Designing a minibinder for a protein-tyrosine-phosphatase

The target, a protein-tyrosine-phosphatase from unclassified Elusimicrobiota: MKKILFLCTGNTCRSVLAHYYASGLAADGKLPLKFASAGLEARKDISQPEIVAALLAKEGVKNFNHVPVPMTGKLVKSSDLILAMTSRQKDALIARYPRAAKKTRVLAEYAGFGNGDIADPYGRDDFFYFEVFKLIKSAVNAALEKLKKK

The starting binder, 91 residues long: MKKELKAALNALEDYFKYLKKNSKGDLKDVYDSTIVFVFVLRIKAEKGEYKNVSMKIDFKELEKIEEKYKNKSSSELYKAFVEYLEKVVNQ

The two are predicted to dock like this:
């Protein structure tokens, strides 16, 4: 069973959205994939914004209780593929854990969307969170299709 | 969450689903994002943030907002819906 880890900075929004959306798709499709998420600067005492829970609830993901997970060398070792939201996050991960280099990709690039980073919605209005999640869903859909073929 | 509040939130979701179904282009995203905001209100209501609220939705006001903002940006229309909904739930 292939383990896919979504990475962002805080593990409060982008990587959480990707993680739980992908998990729902894989469960529905009975895919042999496992998902996790972590943050390069995650703090366990930071709750997700309510907009994150609402976005996921609308997709059918209910009653999740996610605690931000700091990225670690153990998580690098246990992951088969790491999908960062931005190139900067990928580069920072590899600088910290060089063995991540061959298993880390930028989600949008992996999905075939070119050199697009997925923007941080923090401090922006809820409509921007909605737009960021649209992009994440499209990228995750494409990533899962790519993983099915492997 | 109170029975009346739950019913009002369900009616709002159905209303915006109806609008989405009968719309095209960028308006679908506005109605979808407004439905997400109804889910935000549900989450806050489950936390007890709206105890003792007598929530009465005036759908005529929502129609007026749609007409007033129909040639404005998606963000502006969304914000107008959110402002009305926040006003109603905080009465």
């Amino acid at each position: 069973m292939k383990k896919i880890l979504f990475l962002c900075t805080g593990n409060t929004c982008r990587s959480v959205l990707a993680h739980y959306y992908a998990s729902g798709l894989a469960a529905d499709g009975k895919l042999p994939l496992k998902f996790a998420s972590a943050g390069l600067e995650a703090r366990k005492d930071i709750s997700q914004p309510e907009i994150v829970a609402a976005l996921l609830a609308k997709e059918g993901v209910k009653n999740f209780n996610h605690v931000p997970v700091p990225m670690t060398g153990k998580l690098v070792k246990s992951s088969d593929l790491i999908l960062a939201m931005t190139s900067r996050q990928k580069d920072a991960l590899i600088a910290r854990y060089p063995r991540a280099a061959k298993k880390t990709r930028v989600l949008a690039e992996y999905a075939g969307f070119g050199n697009g980073d997925i923007a941080d919605p923090y401090g922006r209005d809820d409509f921007f969170y909605f737009e960021v999640f649209k992009l994440i869903k499209s990228a995750v859909n494409a990533a899962l299709e790519k993983l099915k073929k492997k | 969450m109170k029975k009346e509040l739950k019913a009002a939130l369900n009616a709002l979701e159905d209303y915006f689903k109806y609008l989405k179904k009968n719309s095209k282009g960028d308006l679908k995203d506005v109605y979808d994002s407004t439905i997400v905001f109804v889910f935000v209100l549900r989450i806050k209501a489950e936390k007890g943030e709206y105890k003792n609220v007598s929530m009465k939705i005036d759908f005529k006001e929502l129609e007026k907002i749609e007409e007033k903002y129909k040639n404005k940006s998606s963000s502006e229309l969304y914000k107008a819906f959110v402002e009305y909904l926040e006003k109603v739930v905080n009465q």

The site joins two helical stretches of the target. One carries E50, I51, A53, A54, L55, A57 and K58, a nonpolar patch flanked by charges. The other carries D126, F127, F130 and K134, with D125 in the adjoining loop. The binder lays helix 2 across both, while its helix 4 sits by the target's F127. Every structure and effect described here comes from a computer model's assessment of the interface, and none is measured.

Each variant makes replacements in the working design, the best binder so far, and is compared with it.

1. Helix 2 takes V to L at position 36 and I to L at position 43. V36 rests against the target's A54, L55, K58 and F130, and I43 against its A53 and A54. Is binding lost with these replacements? Prediction: Yes, binding declines sharply. The model cannot place the binder reliably, so there are no new contacts to read. Leucine keeps both positions nonpolar, which suggests a problem of size or branching, though either replacement could be responsible. Neither is kept.

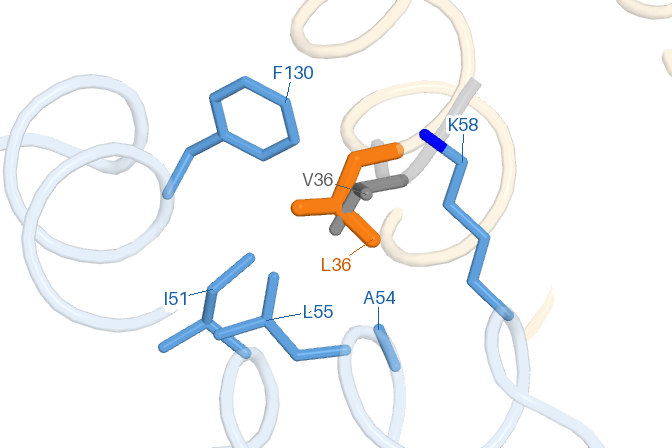
V to L at binder position 36, with the old side chain gray, the new one orange, and target residues I51, A54, L55, K58 and F130 blue. Dashes in these pictures mark polar contacts in a single prediction; only those that persist from model to model count as bonds in the text.

2. The replacement is D to E at position 32, in helix 2. D32 forms a salt bridge with the target's K58 and touches its F130. Does this reduce binding to the target? Prediction: Yes, it reduces it. E32 keeps both partners, and the binder's S75 gains a hydrogen bond to target D125. However, the longer side chain brings its negative charge near the target's E59, and that repulsion may explain the decline. D32 stays.

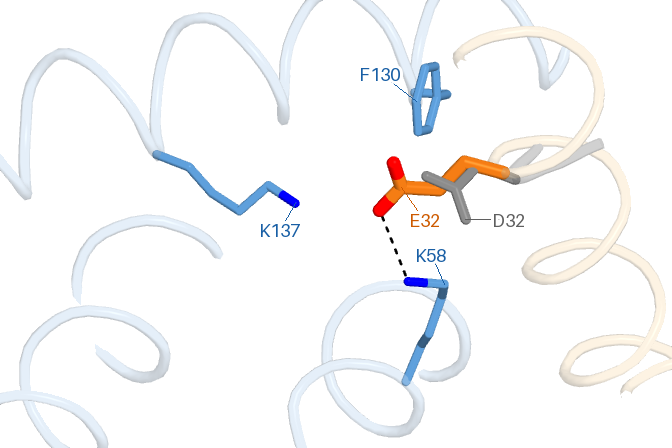
D to E at binder position 32, with target K58, F130 and K137.

3. This variant pairs F to Y at position 39 with K to R at position 44, both in helix 2. F39 lies over the target's A54, A57 and K58, and K44 meets its E50. Does binding get worse or better? Prediction: Much better, most likely. Y39 covers the same residues, while R44 adds a salt bridge to target E50. The binder's K47 gives up its own bridge to E50, and its K20 no longer sits near the like charge of target K58. Arginine's broad charged group may pair better with the glutamate, but the tyrosine could also contribute. Both replacements enter the working design.

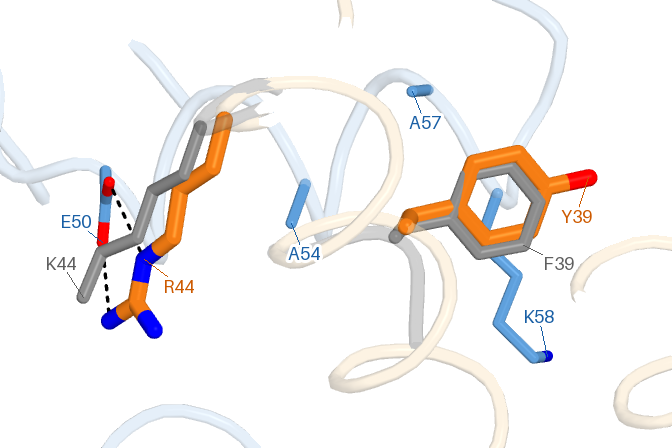
F to Y at binder position 39 and K to R at position 44, with target E50, A54, A57 and K58.

4. The replacements are V to A at position 36 and R to I at position 44. V36 now contacts the target's A54, L55 and K58, and R44 pairs with its E50. Would this variant bind less well than the working design? Prediction: Yes, far less well. No dependable binding arrangement emerges. Alanine may leave a gap in the nonpolar packing, and isoleucine cannot form a salt bridge, but the two effects cannot be separated here. The variant is dropped.

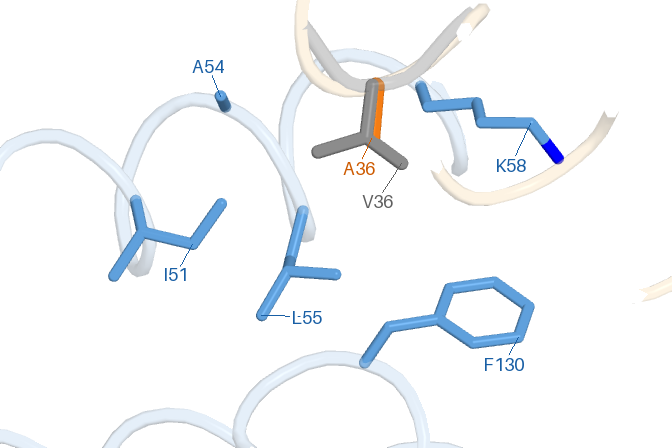
V to A at binder position 36, overlaid on the earlier design's pose, with target I51, A54, L55, K58 and F130.

5. Helix 3 takes L to F at position 62, where the leucine has no consistent contact with the target. Is binding lost with this replacement? Prediction: No, it is gained. F62 makes no lasting contact either, and the binder's K20 returns to the vicinity of target K58, so the contacts do not explain the gain. An effect on the binder's own packing is one possibility. F62 is carried forward.

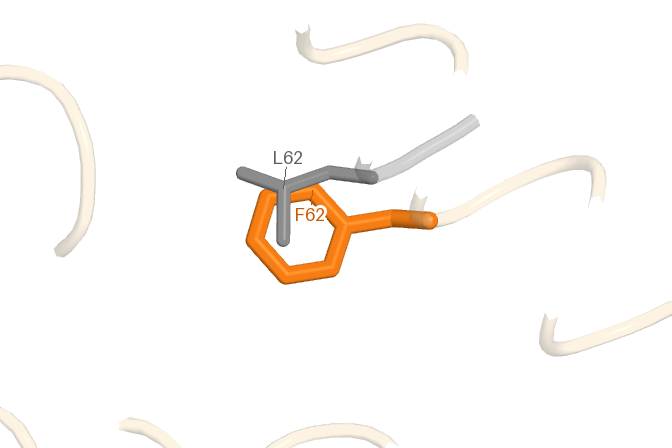
L to F at binder position 62, with no target residue near enough to draw.

6. Helix 1 takes N to D at position 10, adding a negative charge at a residue with no regular partner on the target. Does this reduce binding? Prediction: No, binding holds about level. D10 also finds no partner, so its charge probably matters little to the interface. The working design keeps N10.

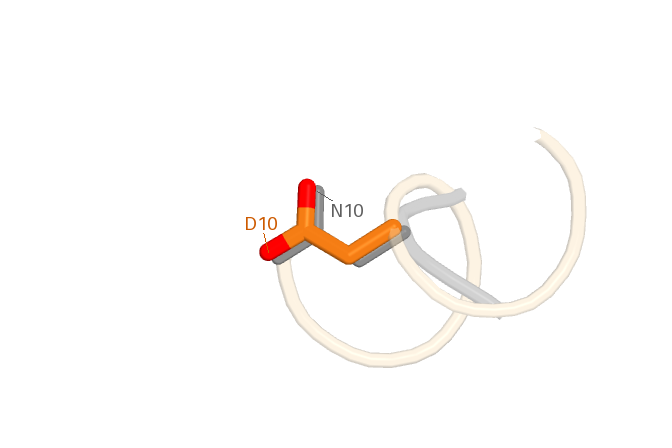
N to D at binder position 10, with no target residue within drawing distance.

7. This variant combines Y to Q at position 39 with I to G at position 43. Y39 covers the target's A54, A57 and K58, and I43 its A53 and A54. Can you tell whether binding gets worse or better? Prediction: Much worse, most likely. The binder's placement becomes uncertain. Small alanines offer a surface for larger nonpolar groups to cover, and this variant probably leaves it bare. Glycine may also destabilize helix 2, although neither replacement can be blamed alone. Both are discarded.

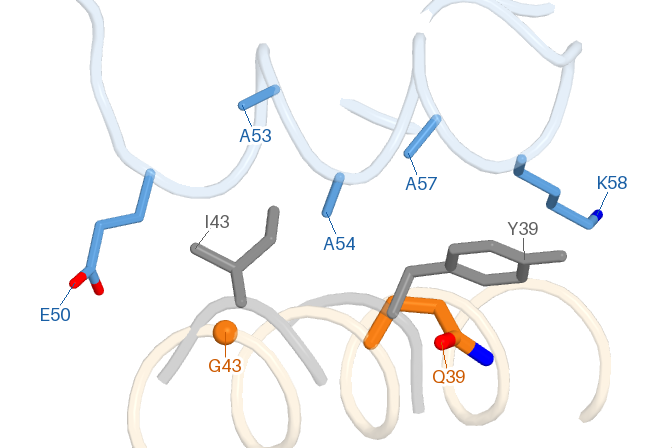
Y to Q at binder position 39 and I to G at position 43, with target E50, A53, A54, A57 and K58.

8. The replacement is S to F at position 74, in helix 4, where the serine touches the target's F127. Would this variant bind less well than the working design? Prediction: Yes, less well. F74 still meets F127, but the binder's neighbouring S75 loses its contact with that ring. Elsewhere, binder V40 reaches target I51 and binder K47 bridges to target E50, without making up the difference. The bulky side chain may prevent helix 4 from sitting close. S74 stays.

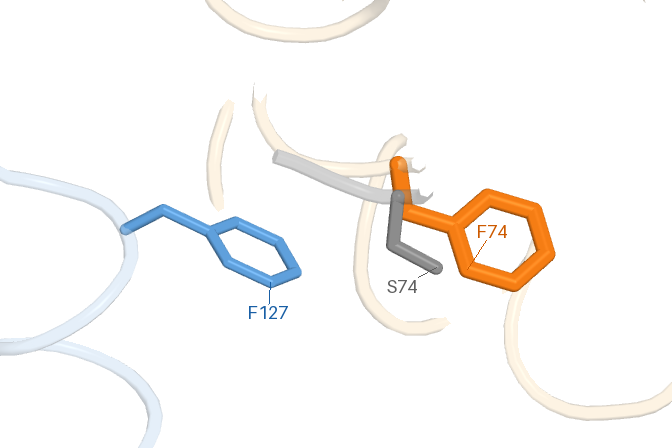
S to F at binder position 74, with target F127.

9. Helix 4 takes Y to I at position 78. In the working design, Y78 lies against the target's D126 and F127. Is binding lost with this replacement? Prediction: Yes, it declines steeply. I78 keeps F127 but misses D126. Among other shifts, binder S75 leaves target F127, and binder D29 comes near the like charge of target E131. A branched aliphatic side chain seems to lack the shape or polarity to engage an aspartate and a phenylalanine together. The isoleucine is not kept.

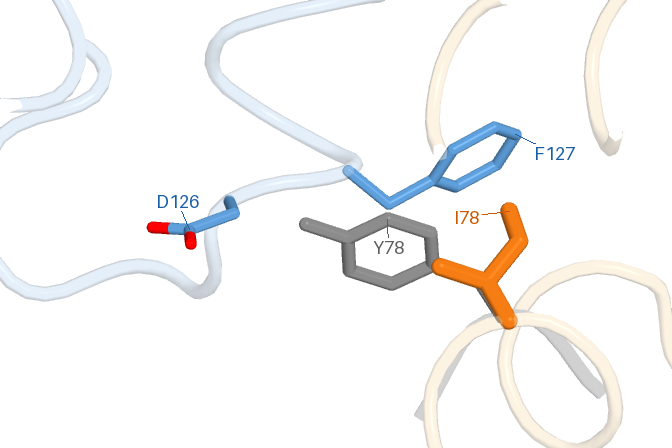
Y to I at binder position 78, with target D126 and F127.

10. The next replacement is Y to H at position 78, again changing the tyrosine that meets the target's D126 and F127. Does this reduce binding to the target? Prediction: No, it increases it. H78 holds both contacts, and binder D29 now touches target F127. Like-charge pairings also disappear, between binder K20 and target K58 and between binder E49 and target E50. A smaller ring that is still flat and polar may let the binder settle more comfortably. H78 joins the working design.

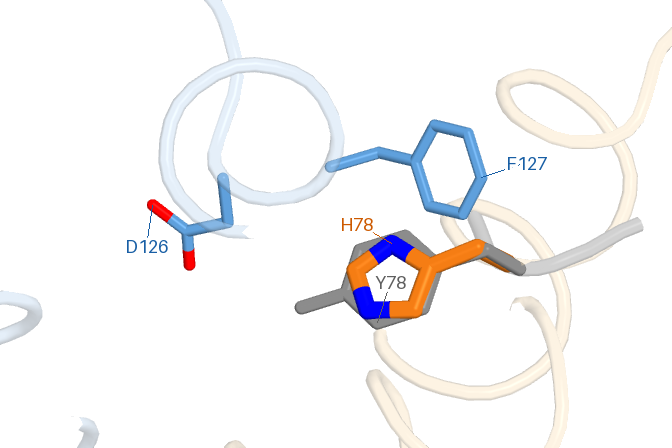
Y to H at binder position 78, with target D126 and F127.

11. This variant has Y to F at position 39 and R to Y at position 44. Y39 rests on the target's A54, A57 and K58, and R44 bridges to its E50. Does binding get worse or better? Prediction: Far worse, most likely. F39 keeps the same partners, while Y44 touches E50 without a salt bridge, which binder K47 supplies instead. Contacts also slip along helix 2, including binder I35 with target K58 and binder V40 with target A54. Losing arginine is a plausible cause, consistent with variants 3 and 4, but position 44 never changes alone. Y39 and R44 stay.

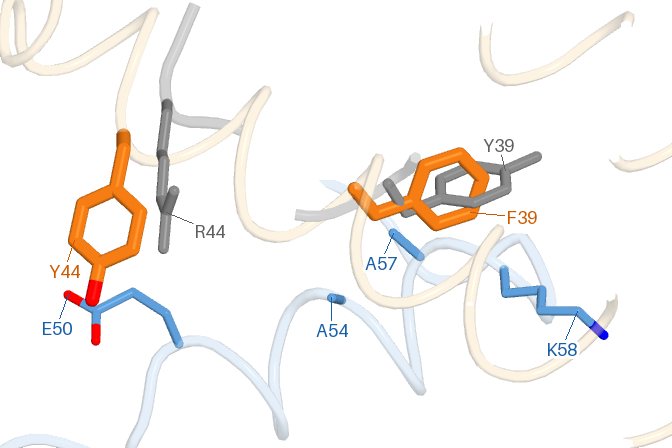
Y to F at binder position 39 and R to Y at position 44, with target E50, A54, A57 and K58.

12. The replacement is I to Y at position 43, where the isoleucine covers the target's A53 and A54. Would this variant bind less well than the working design? Prediction: Yes, much less well. Y43 contacts target E50 and A53 but loses A54, and binder K20 again approaches target K58. The long, polar-tipped ring probably fits the alanine patch less snugly than a compact nonpolar side chain. I43 is retained.

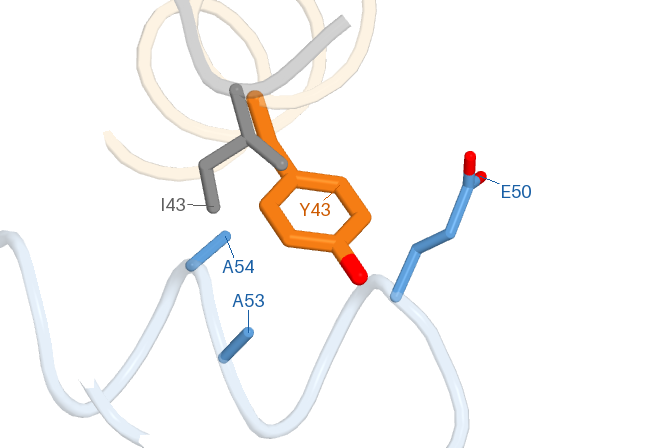
I to Y at binder position 43, with target E50, A53 and A54.

13. Helix 2 takes V to I at position 40. V40 currently touches the target's E50 and A54. Is binding lost with this replacement? Prediction: No, it is preserved at about the same level. I40 keeps those contacts and also reaches target I51. There appears to be room for an extra methyl group, though the added contact brings no clear benefit. The working design keeps V40.

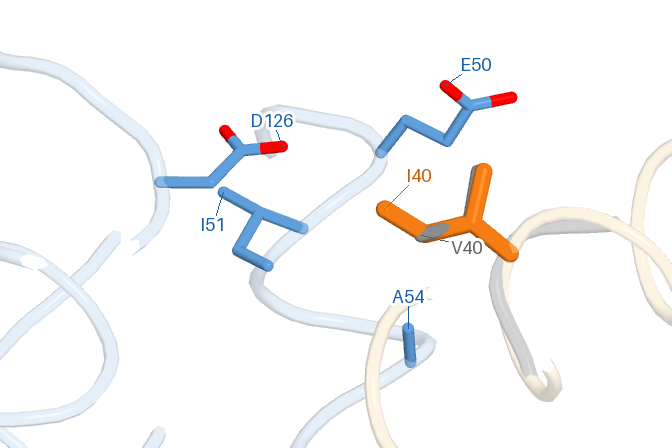
V to I at binder position 40, with target E50, I51, A54 and D126.

14. The replacement is D to G at position 29, in helix 2. D29 lies against the target's F127, F130 and K134, forming a salt bridge with the lysine. Does this reduce binding? Prediction: Yes, it reduces it greatly. G29 only grazes the two rings, the bridge is gone, and binder H78 loses target D126. The aspartate probably secures this end of the interface through both charge and packing, and glycine may loosen the helix too. D29 stays.

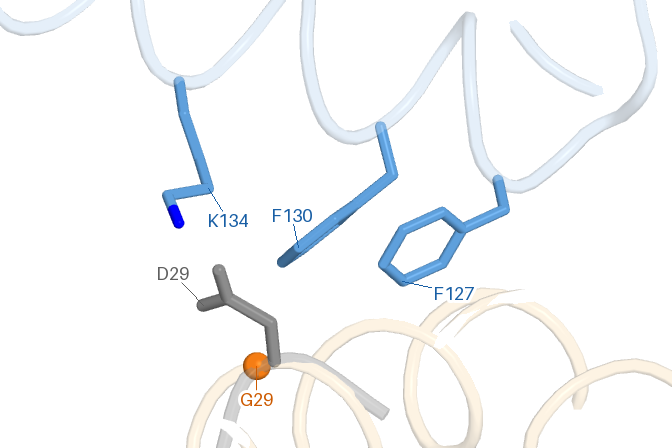
D to G at binder position 29, with target F127, F130 and K134.

15. Helix 2 takes S to R at position 33, where the serine sits against the target's F127 and F130. Can you tell whether binding gets worse or better? Prediction: Much worse, most likely. R33 still touches both rings, but binder D29 loses its packing against target F127 and K134 and nears target E131, while binder V36 leaves target A54. Arginine seems too large for this spot, disturbing its neighbours. It is not kept.

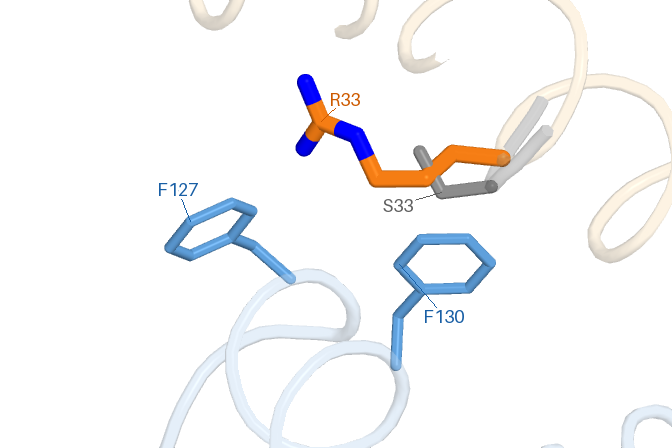
S to R at binder position 33, with target F127 and F130.

16. The replacement is I to M at position 35, a helix 2 residue that leans on the target's K58. Would this variant bind less well than the working design? Prediction: No, about as well. M35 makes the same contact, suggesting that either nonpolar side chain suits the lysine's hydrocarbon stem. I35 remains.

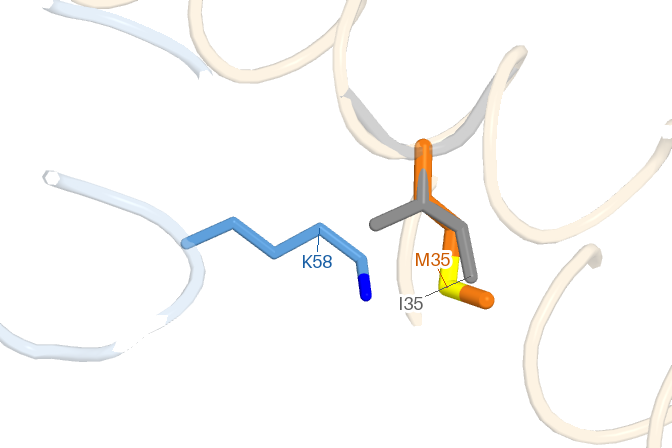
I to M at binder position 35, with target K58.

The best design is variant 10, which is predicted to bind far better than the starting binder. It carries F to Y at position 39, K to R at position 44, L to F at position 62 and Y to H at position 78.

Its sequence: MKKELKAALNALEDYFKYLKKNSKGDLKDVYDSTIVFVYVLRIRAEKGEYKNVSMKIDFKEFEKIEEKYKNKSSSELHKAFVEYLEKVVNQ

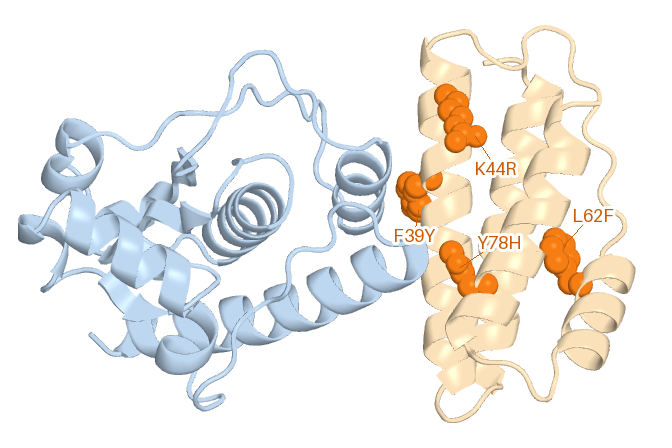
The whole final complex, with the target pale blue, the binder pale orange, and side chains that differ from the start as orange spheres.

For this target, the predictions favor a binder helix with a closely fitted nonpolar middle and complementary charges toward each end. Binder V36, Y39, V40 and I43 cover the patch around target A54. Binder D29 and D32 pair with target K134 and K58, and R44 with target E50, although the gain from R44 is seen only together with Y39. Position 35 also accepts methionine, and position 40 isoleucine.

Around the target's F127, the predictions favor small side chains at binder positions 33 and 74, and a flat, polar ring at 78 that also reaches target D126, with histidine ahead of tyrosine. They also favor phenylalanine at binder position 62, for reasons the contacts do not reveal.

The predictions argue against bulk at binder positions 33 and 74, tyrosine at 43, glycine at 29, a longer acid at 32 and isoleucine at 78. They also discourage resizing V36 or giving up Y39 and R44, though that evidence comes only from paired replacements.